The target was the Bacterial toxin 24 domain-containing protein from Lactobacillaceae.

Target sequence: MKNKDYNYLHNLPKSTDKNHLFCAPFGKQTSFKGTGTLDPNENFRVVQNRKGHRRNNNLTYILFYKQNNIMIRIDINGQRHEGIETPHVHIFDETHNNGLEAIPLSKLPNYDTTDDVVQSLCEFLKYNNFNTKGLMISPSTA

Starting minibinder: NAKEEYEELAKNVIEWAENFYADAGFDDDDAIDFLLDLAAIYLDEVAKPGTELSEEEKEEAAQNFKQMLSQYGDIGEKLFDGIREQLEAN

Predicted structure:
């Protein structure tokens, strides 16, 4: 994604389509649809992934623009990437080699690196400029 | 029921993809896990019961998924082709 397009979409005010989100069950994944607050033709999808295809206790967040245009991936728990431990970030702009580069999550200013499934989802939403006021996030009971 | 059938399909496709990487000798574990995550997300988008995508939107999603996989060269392109074949077989 071009740097200009990433910066526009990242900073675009967004809302989740539902006001009550349920986290994925352990070892599963779930997604949440989002829409540009001032641009309803801009559609987003947030994935909370707790699957461990080859690992246990995976916790990964991915923001998609439209169908499958990845904007950002954050690995809270998971495998090391080229000597960079989790938590780490892949930004899918030109500056970060379209997501092939990993940087430590600590490089994101004011990002809470919690691995709580509720709080980490809220943090990911806030970082990507989703409105979280009045948003309820519940853990899965399964 | 359709939900249980989808979950079995998705499991079989992901297991096929895991074996494909093992047989190809691809050894970048972070890339493997990411590509498997993308495959699972793609399946949920285009094949999960209750998807609201039109056939045109499904094809756009497939082309975007192919483009993401192609950043990993020939192995990514072969993974895409294999996933589409598994979907057509089911």
């Amino acid at each position: 994604m071009k740097n200009k397009d990433y910066n526009y979409l990242h900073n675009l005010p967004k809302s989740t389509d539902k006001n009550h989100l349920f986290c994925a069950p352990f070892g599963k994944q779930t997604s949440f649809k989002g829409t540009g607050t001032l641009d309803p033709n801009e559609n987003f999808r947030v994935v909370q992934n707790r699957k461990g295809h080859r690992r246990n206790n995976n916790l990964t967040y991915i923001l998609f623009y439209k169908q499958n245009n990845i904007m950002i991936r954050i690995d809270i728990n998971g495998q090391r990437h080229e000597g960079i431990e989790t938590p780490h970030v892949h930004i899918f702009d030109e500056t970060h080699n379209n997501g092939l580069e990993a940087i430590p999550l600590s490089k994101l200013p004011n990002y809470d690196t919690t691995d709580d499934v509720v709080q980490s989802l809220c943090e990911f939403l806030k970082y990507n400029n989703f409105n979280t006021k009045g948003l309820m996030i519940s853990p899965s009971t399964a | 029921n359709a939900k249980e059938e989808y979950e079995e399909l998705a499991k079989n496709v992901i297991e096929w993809a895991e074996n494909f990487y093992a047989d190809a000798g691809f050894d970048d574990d972070d890339a493997i896990d990411f590509l498997l995550d993308l495959a699972a997300i793609y399946l949920d988008e285009v094949a999960k019961p209750g998807t609201e995508l039109s056939e045109e939107e499904k094809e756009e999603a497939a082309q975007n998924f192919k483009q993401m996989l192609s950043q990993y060269g020939d192995i990514g392109e072969k993974l895409f082709d294999g996933i589409r074949e598994q979907l057509e077989a089911n």

All structures and binding effects here were computed rather than measured, and the predictions may be mistaken.

The first trial made Ala40→Ser in the binder's second helix, where the alanine had only grazed the target's Gln29 and Lys51. It ranked better and became the template, the design on which further mutations were made. The serine hydrogen-bonded to Lys51, which suggested that a small hydroxyl suited this polar spot, although contacts also shifted around binder residues 29 and 30.

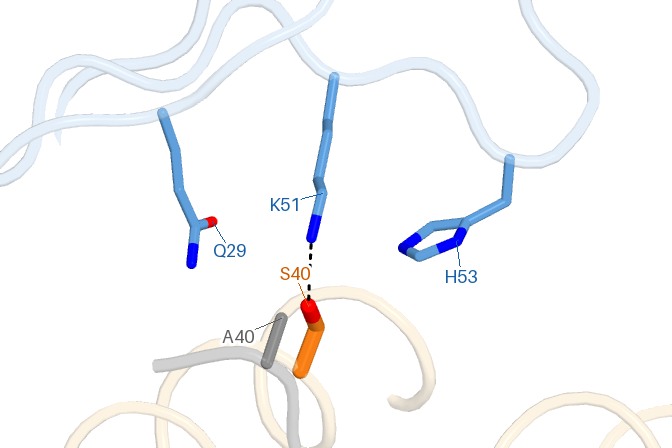
Ala40→Ser, with the old side chain gray, the new one orange, and target Gln29, Lys51 and His53 blue. Only one of the repeated predictions is pictured each time, with dashes for its possible hydrogen bonds; the text goes by what most predictions agree on, which may be fewer bonds.

Trial 2 paired Leu38→Met with Glu45→Gln on the same helix. The leucine had rested on target Ile70, while the glutamate had formed a salt bridge with target Arg45 and a hydrogen bond with Asn68. The pair ranked better and was kept. Methionine lay against the target's Ile62 and Phe64, and glutamine hydrogen-bonded to its Arg45, Gln67 and Asn68. Either the flexible hydrophobic chain or the amide, which both donates and accepts hydrogen bonds, may have helped.

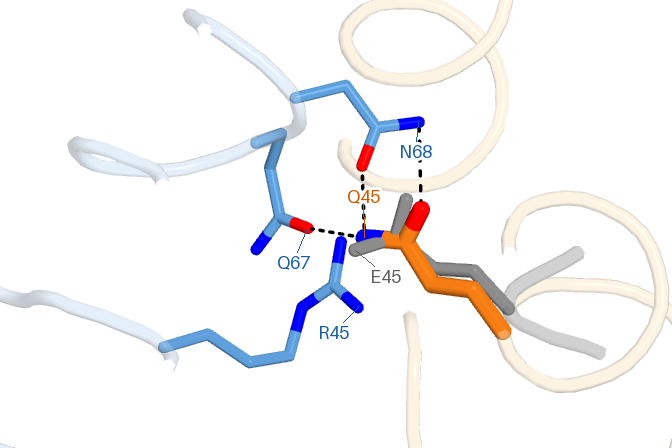
Glu45→Gln beside target Arg45, Gln67 and Asn68.

Trial 3 moved to the third helix with Ala61→Leu and Gln71→Asn. The alanine's backbone had hydrogen-bonded to target Asn68, and the glutamine had brushed target Asn97, Asn98 and Leu100. This design ranked far worse. Leucine pressed on target Gln67 and Asn68, asparagine touched Leu100, and the binder's Asp37 lost its salt bridge to target Arg55. Added bulk at 61 might have displaced the binder, but neither mutation was tested alone.

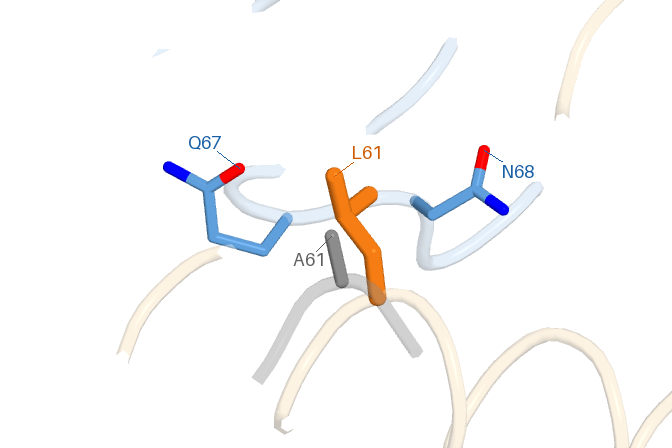
Ala61→Leu next to target Gln67 and Asn68.

In trial 4, Asp29→Tyr in the second helix accompanied Ala61→His. The aspartate had held target Arg54 through a salt bridge and a backbone hydrogen bond, and the alanine had its backbone bond to target Asn68. The result ranked far worse, and the binder could not be placed reliably. Lost charge at 29 and crowding at 61 were both plausible causes.

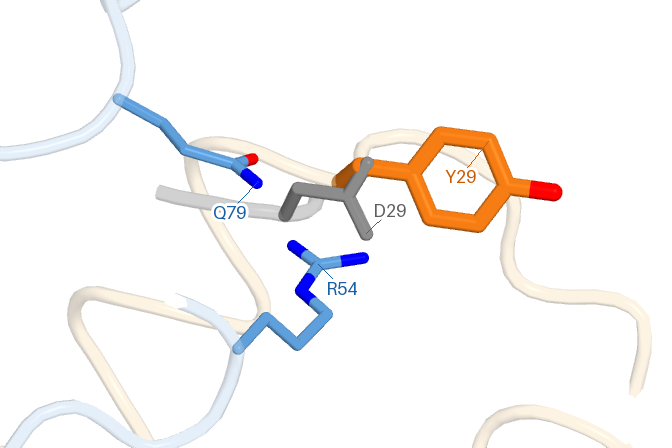
Asp29→Tyr with target Arg54 and Gln79.

Trial 5 tested Asp30→Asn, at a second-helix position with no consistent target contact. It ranked about the same, so the template stood. The asparagine only skimmed target Gly83 and Ile84, and the charge here apparently mattered little.

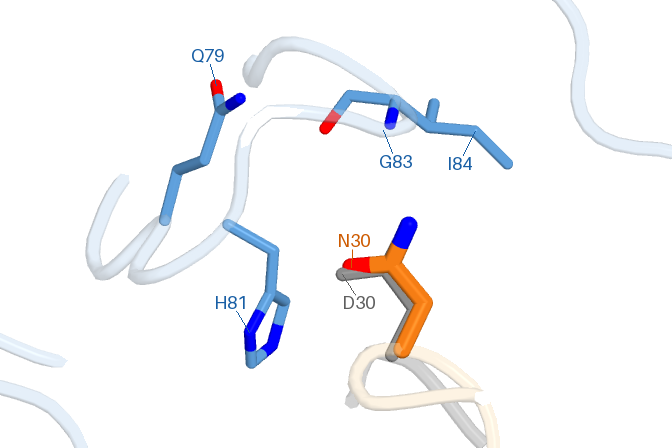
Asp30→Asn near target Gln79, His81, Gly83 and Ile84.

Trial 6 combined Phe34→Tyr, Leu36→Ile and Ser40→Ile along the second helix. On the target, the phenylalanine had nestled against Ile70, Arg73 and Phe92, the leucine had covered His53 and Arg54, and the serine had bonded to Gln29 and Lys51. Together they ranked far worse, yielding no dependable model of the complex. Removing the serine hydroxyl, adding one to a packed ring, or putting beta-branched residues in a helix could each have hurt.

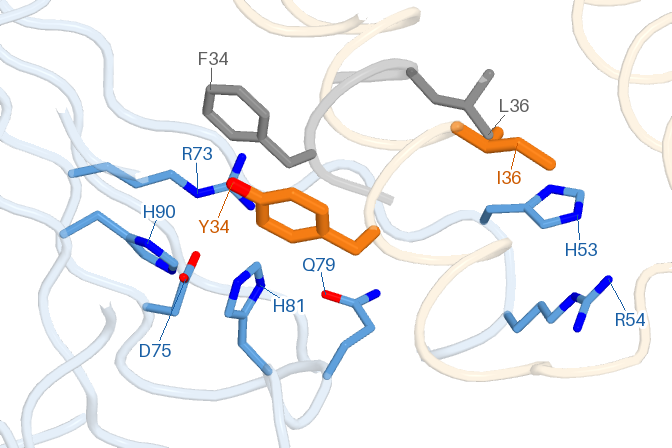
Phe34→Tyr and Leu36→Ile among target residues including His53, Arg54 and Arg73.

Trial 7 made Tyr21→Phe, at a first-helix site without a steady target partner, along with Met38→Leu and Gln45→Glu. The methionine had touched target Ile62 and Phe64, and the glutamine had bonded to target Arg45, Gln67 and Asn68. This set ranked worse. Phenylalanine found no partner either, leucine scarcely reached target Ile62 and Ile70, and glutamate had just a salt bridge to Arg45. That agreed with trial 2, though a contribution from position 21 remained possible.

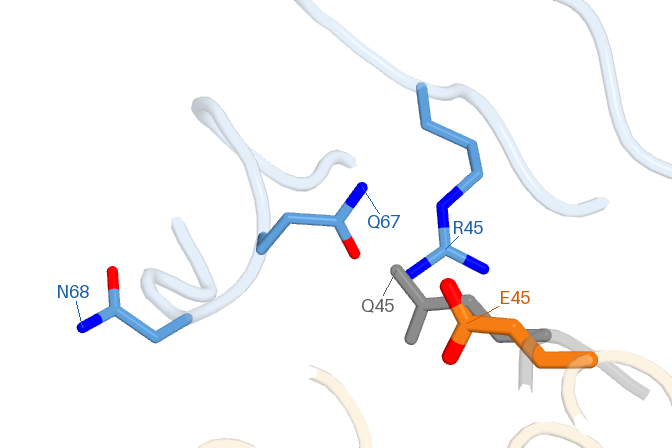
Gln45→Glu facing target Arg45, Gln67 and Asn68.

In trial 8, Glu60→Asp shortened a third-helix side chain that had leaned on target Gln67. The shorter version ranked worse. Aspartate still touched Gln67, so the contacts did not explain the drop; its lower helix propensity was one possibility.

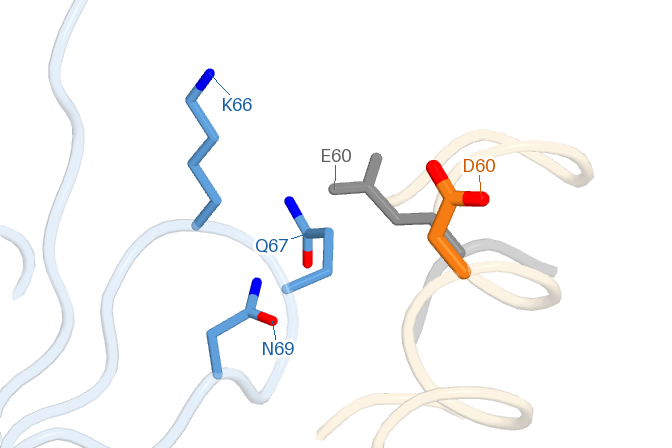
Glu60→Asp alongside target Lys66, Gln67 and Asn69.

Trial 9 lengthened an acid instead, with Asp44→Glu in the second helix. The aspartate had sat against target Gln29 and hydrogen-bonded to it. The mutant ranked worse than the template. Glutamate kept both interactions, leaving the cause unclear, although a longer chain may have cost more to hold in place.

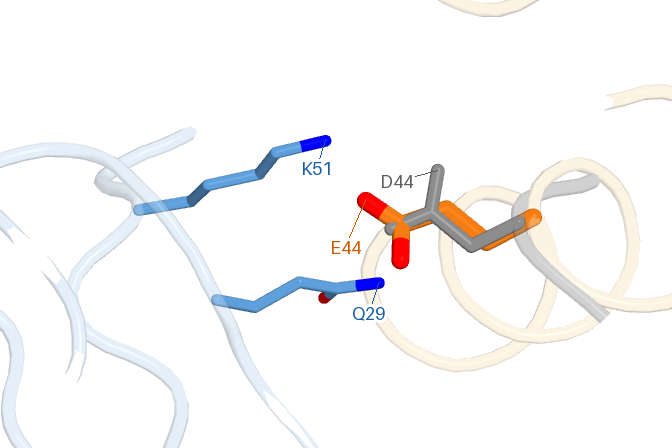
Asp44→Glu with target Gln29 and Lys51.

Trial 10 brought Ile32→Arg, Leu36→Ala and Ser40→Ala to the second helix. The isoleucine had lain on target Arg54, the leucine on His53 and Arg54, and the serine had bonded to target Gln29 and Lys51. The combination ranked worse. The new arginine put positive charge beside Arg54, the alanine at 36 reached only His53, and the hydrogen bonds at 40 disappeared. These changes probably outweighed a new salt bridge from binder Glu18 to Arg54.

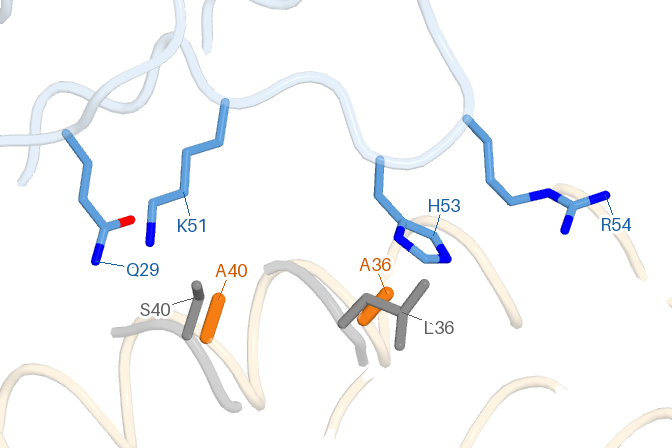
Ser40→Ala and Leu36→Ala opposite target Gln29, Lys51, His53 and Arg54.

Trial 11 was Asp33→Ser, replacing a second-helix acid that had formed salt bridges with target Arg54 and Arg55. Serine ranked worse. It made only glancing contact with Arg55, and binder Asp29 lost its backbone bond to Arg54. This pair of arginines seemed to favor a negative partner.

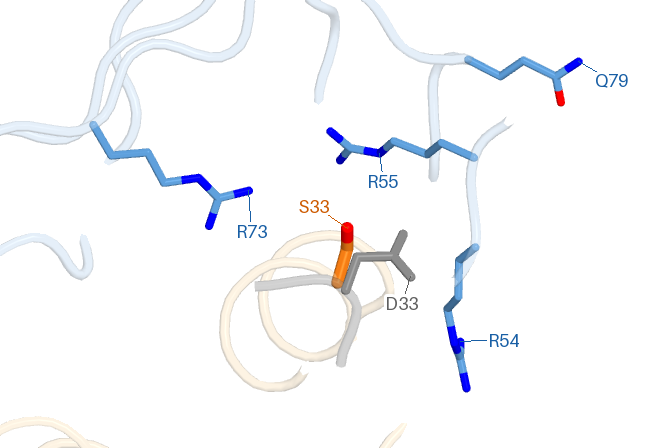
Asp33→Ser near target Arg54, Arg55, Arg73 and Gln79.

Trial 12 made Leu53→Met in a binder loop, where the leucine had lightly touched target Gln67. It ranked better and became the template. Methionine touched Gln67 just as lightly, so the contacts offered no explanation.

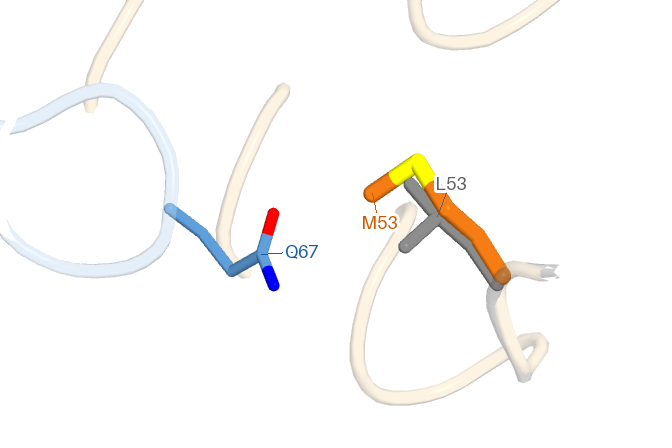
Leu53→Met beside target Gln67.

In trial 13, Gln71→Leu replaced a third-helix residue that had hydrogen-bonded to the backbone of target Asn98. The ranking was essentially unchanged, and the template was retained. Leucine rested against Asn98, perhaps making up in packing what it lost in hydrogen bonding.

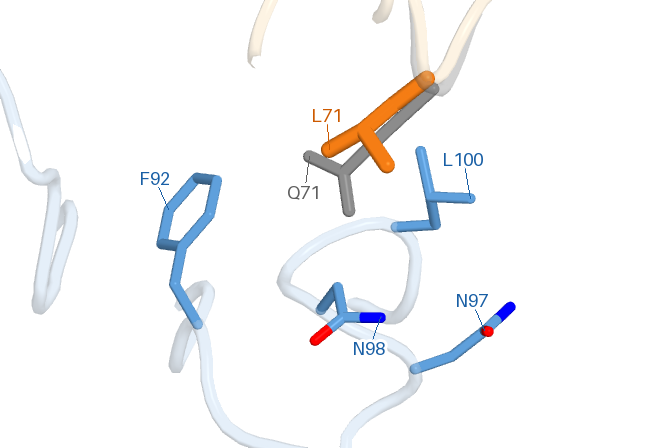
Gln71→Leu among target Phe92, Asn97, Asn98 and Leu100.

Trial 14 joined Glu18→Lys in the first helix with Asp30→Asn and Gln71→Leu. The glutamate had grazed target His53 and Arg54, the aspartate had brushed target Ile84, and the glutamine had its bond to target Asn98. This design ranked better, and all three mutations were carried forward. Lysine lay along His53 and hydrogen-bonded to its backbone, while asparagine settled on Ile84 and leucine on Asn98. Since the latter two mutations had each made little difference alone, lysine was the likeliest contributor, though a joint effect could not be excluded.

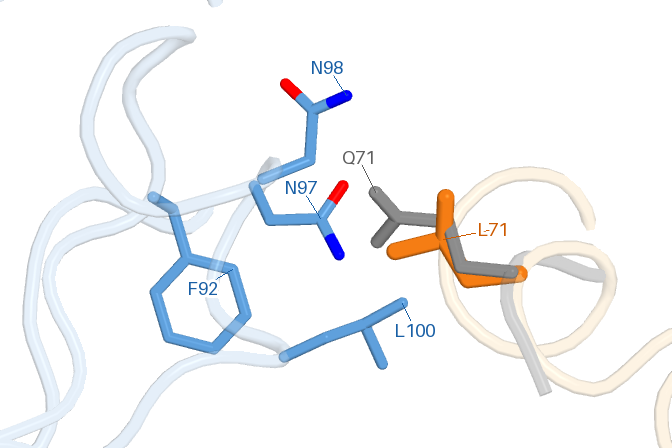
Gln71→Leu with target Phe92, Asn97, Asn98 and Leu100.

Trial 15 tried Asp44→Tyr and Leu71→Ile. The aspartate had hydrogen-bonded to target Gln29, and the leucine had contacted target Asn98. The pair ranked far worse, with no trustworthy binding arrangement. Taken with trial 9, this hinted that position 44 preferred a short side chain, but the isoleucine may have shared the blame.

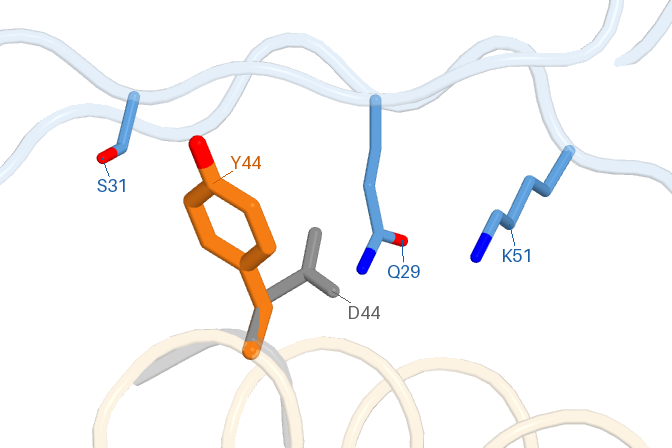
Asp44→Tyr, laid onto the template's pose, near target Gln29, Ser31 and Lys51.

Trial 16 combined Phe34→Tyr and Ser40→Met with Tyr72→Phe in the third helix. The old residues had met, respectively, the target's Ile70, Arg73 and Phe92, its Gln29 and Lys51, and its Leu100. Against the template, this ranked far worse, and its placement was too uncertain to read contacts from. As in trial 6, position 34 had gained a hydroxyl while 40 lost one and grew bulkier, making both suspects without separating them.

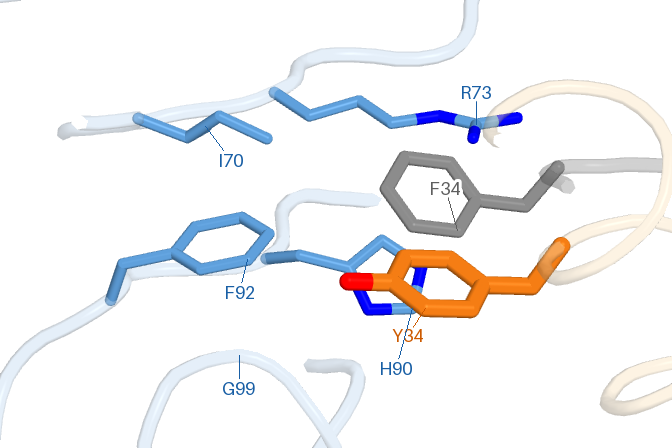
Phe34→Tyr amid target Ile70, Arg73, His90, Phe92 and Gly99.

Trial 17 made Asp33→Tyr, where the aspartate had paired with the charge of target Arg54 and rested on Arg55. Tyrosine ranked far worse. Its ring lay against target His53 and Arg54, but the salt bridge was gone, binder Lys18 let go of His53, and binder Asp29 lost its backbone bond to Arg54. With both a small and a large neutral replacement faring poorly, the charge at 33 probably mattered, and bulk may have added to the damage.

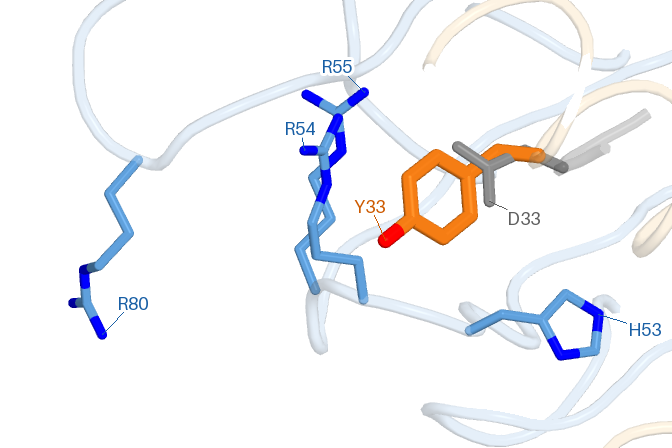
Asp33→Tyr facing target His53, Arg54, Arg55 and Arg80.

The best design was therefore that of trial 14, which ranked far better than the start and had a confidently predicted interface. It carried Glu18→Lys, Asp30→Asn, Leu38→Met, Ala40→Ser, Glu45→Gln, Leu53→Met and Gln71→Leu.

Final sequence: NAKEEYEELAKNVIEWAKNFYADAGFDDDNAIDFLLDMASIYLDQVAKPGTEMSEEEKEEAAQNFKQMLSLYGDIGEKLFDGIREQLEAN

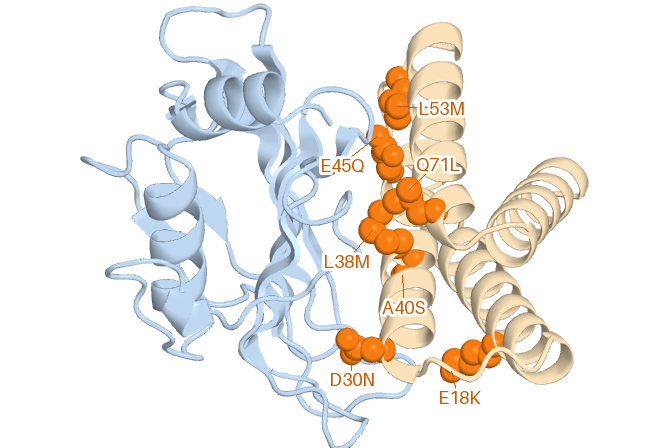
The final complex, with the target pale blue, the binder pale orange, and side chains that differ from the start as orange spheres.

Overall, the predictions favored a binder whose second helix carried most of the interface. Acids at binder positions 29, 33 and 37 met the target's Arg54 and Arg55, with the clearest evidence for Asp33. The binder's hydrophobic Phe34, Met38 and Ile41 covered target Val47, Phe64, Ile70 and Phe92, while its Ile32 and Leu36 lay along the loop bearing target His53 and Arg54. Polar side chains completed the helix: a small serine at 40 and a short aspartate at 44 near target Gln29 and Lys51, and glutamine at 45 near target Gln67 and Asn68. Beyond it, the rankings favored methionine at binder position 53, glutamate over aspartate at 60, and probably lysine at 18.

The predictions disfavored removing the binder's charge at 33 or lengthening its side chain at 44. Bulky residues at 40 or 61, tyrosine at 29 or 34, and arginine at 32 also looked best avoided, though each was seen only alongside other mutations.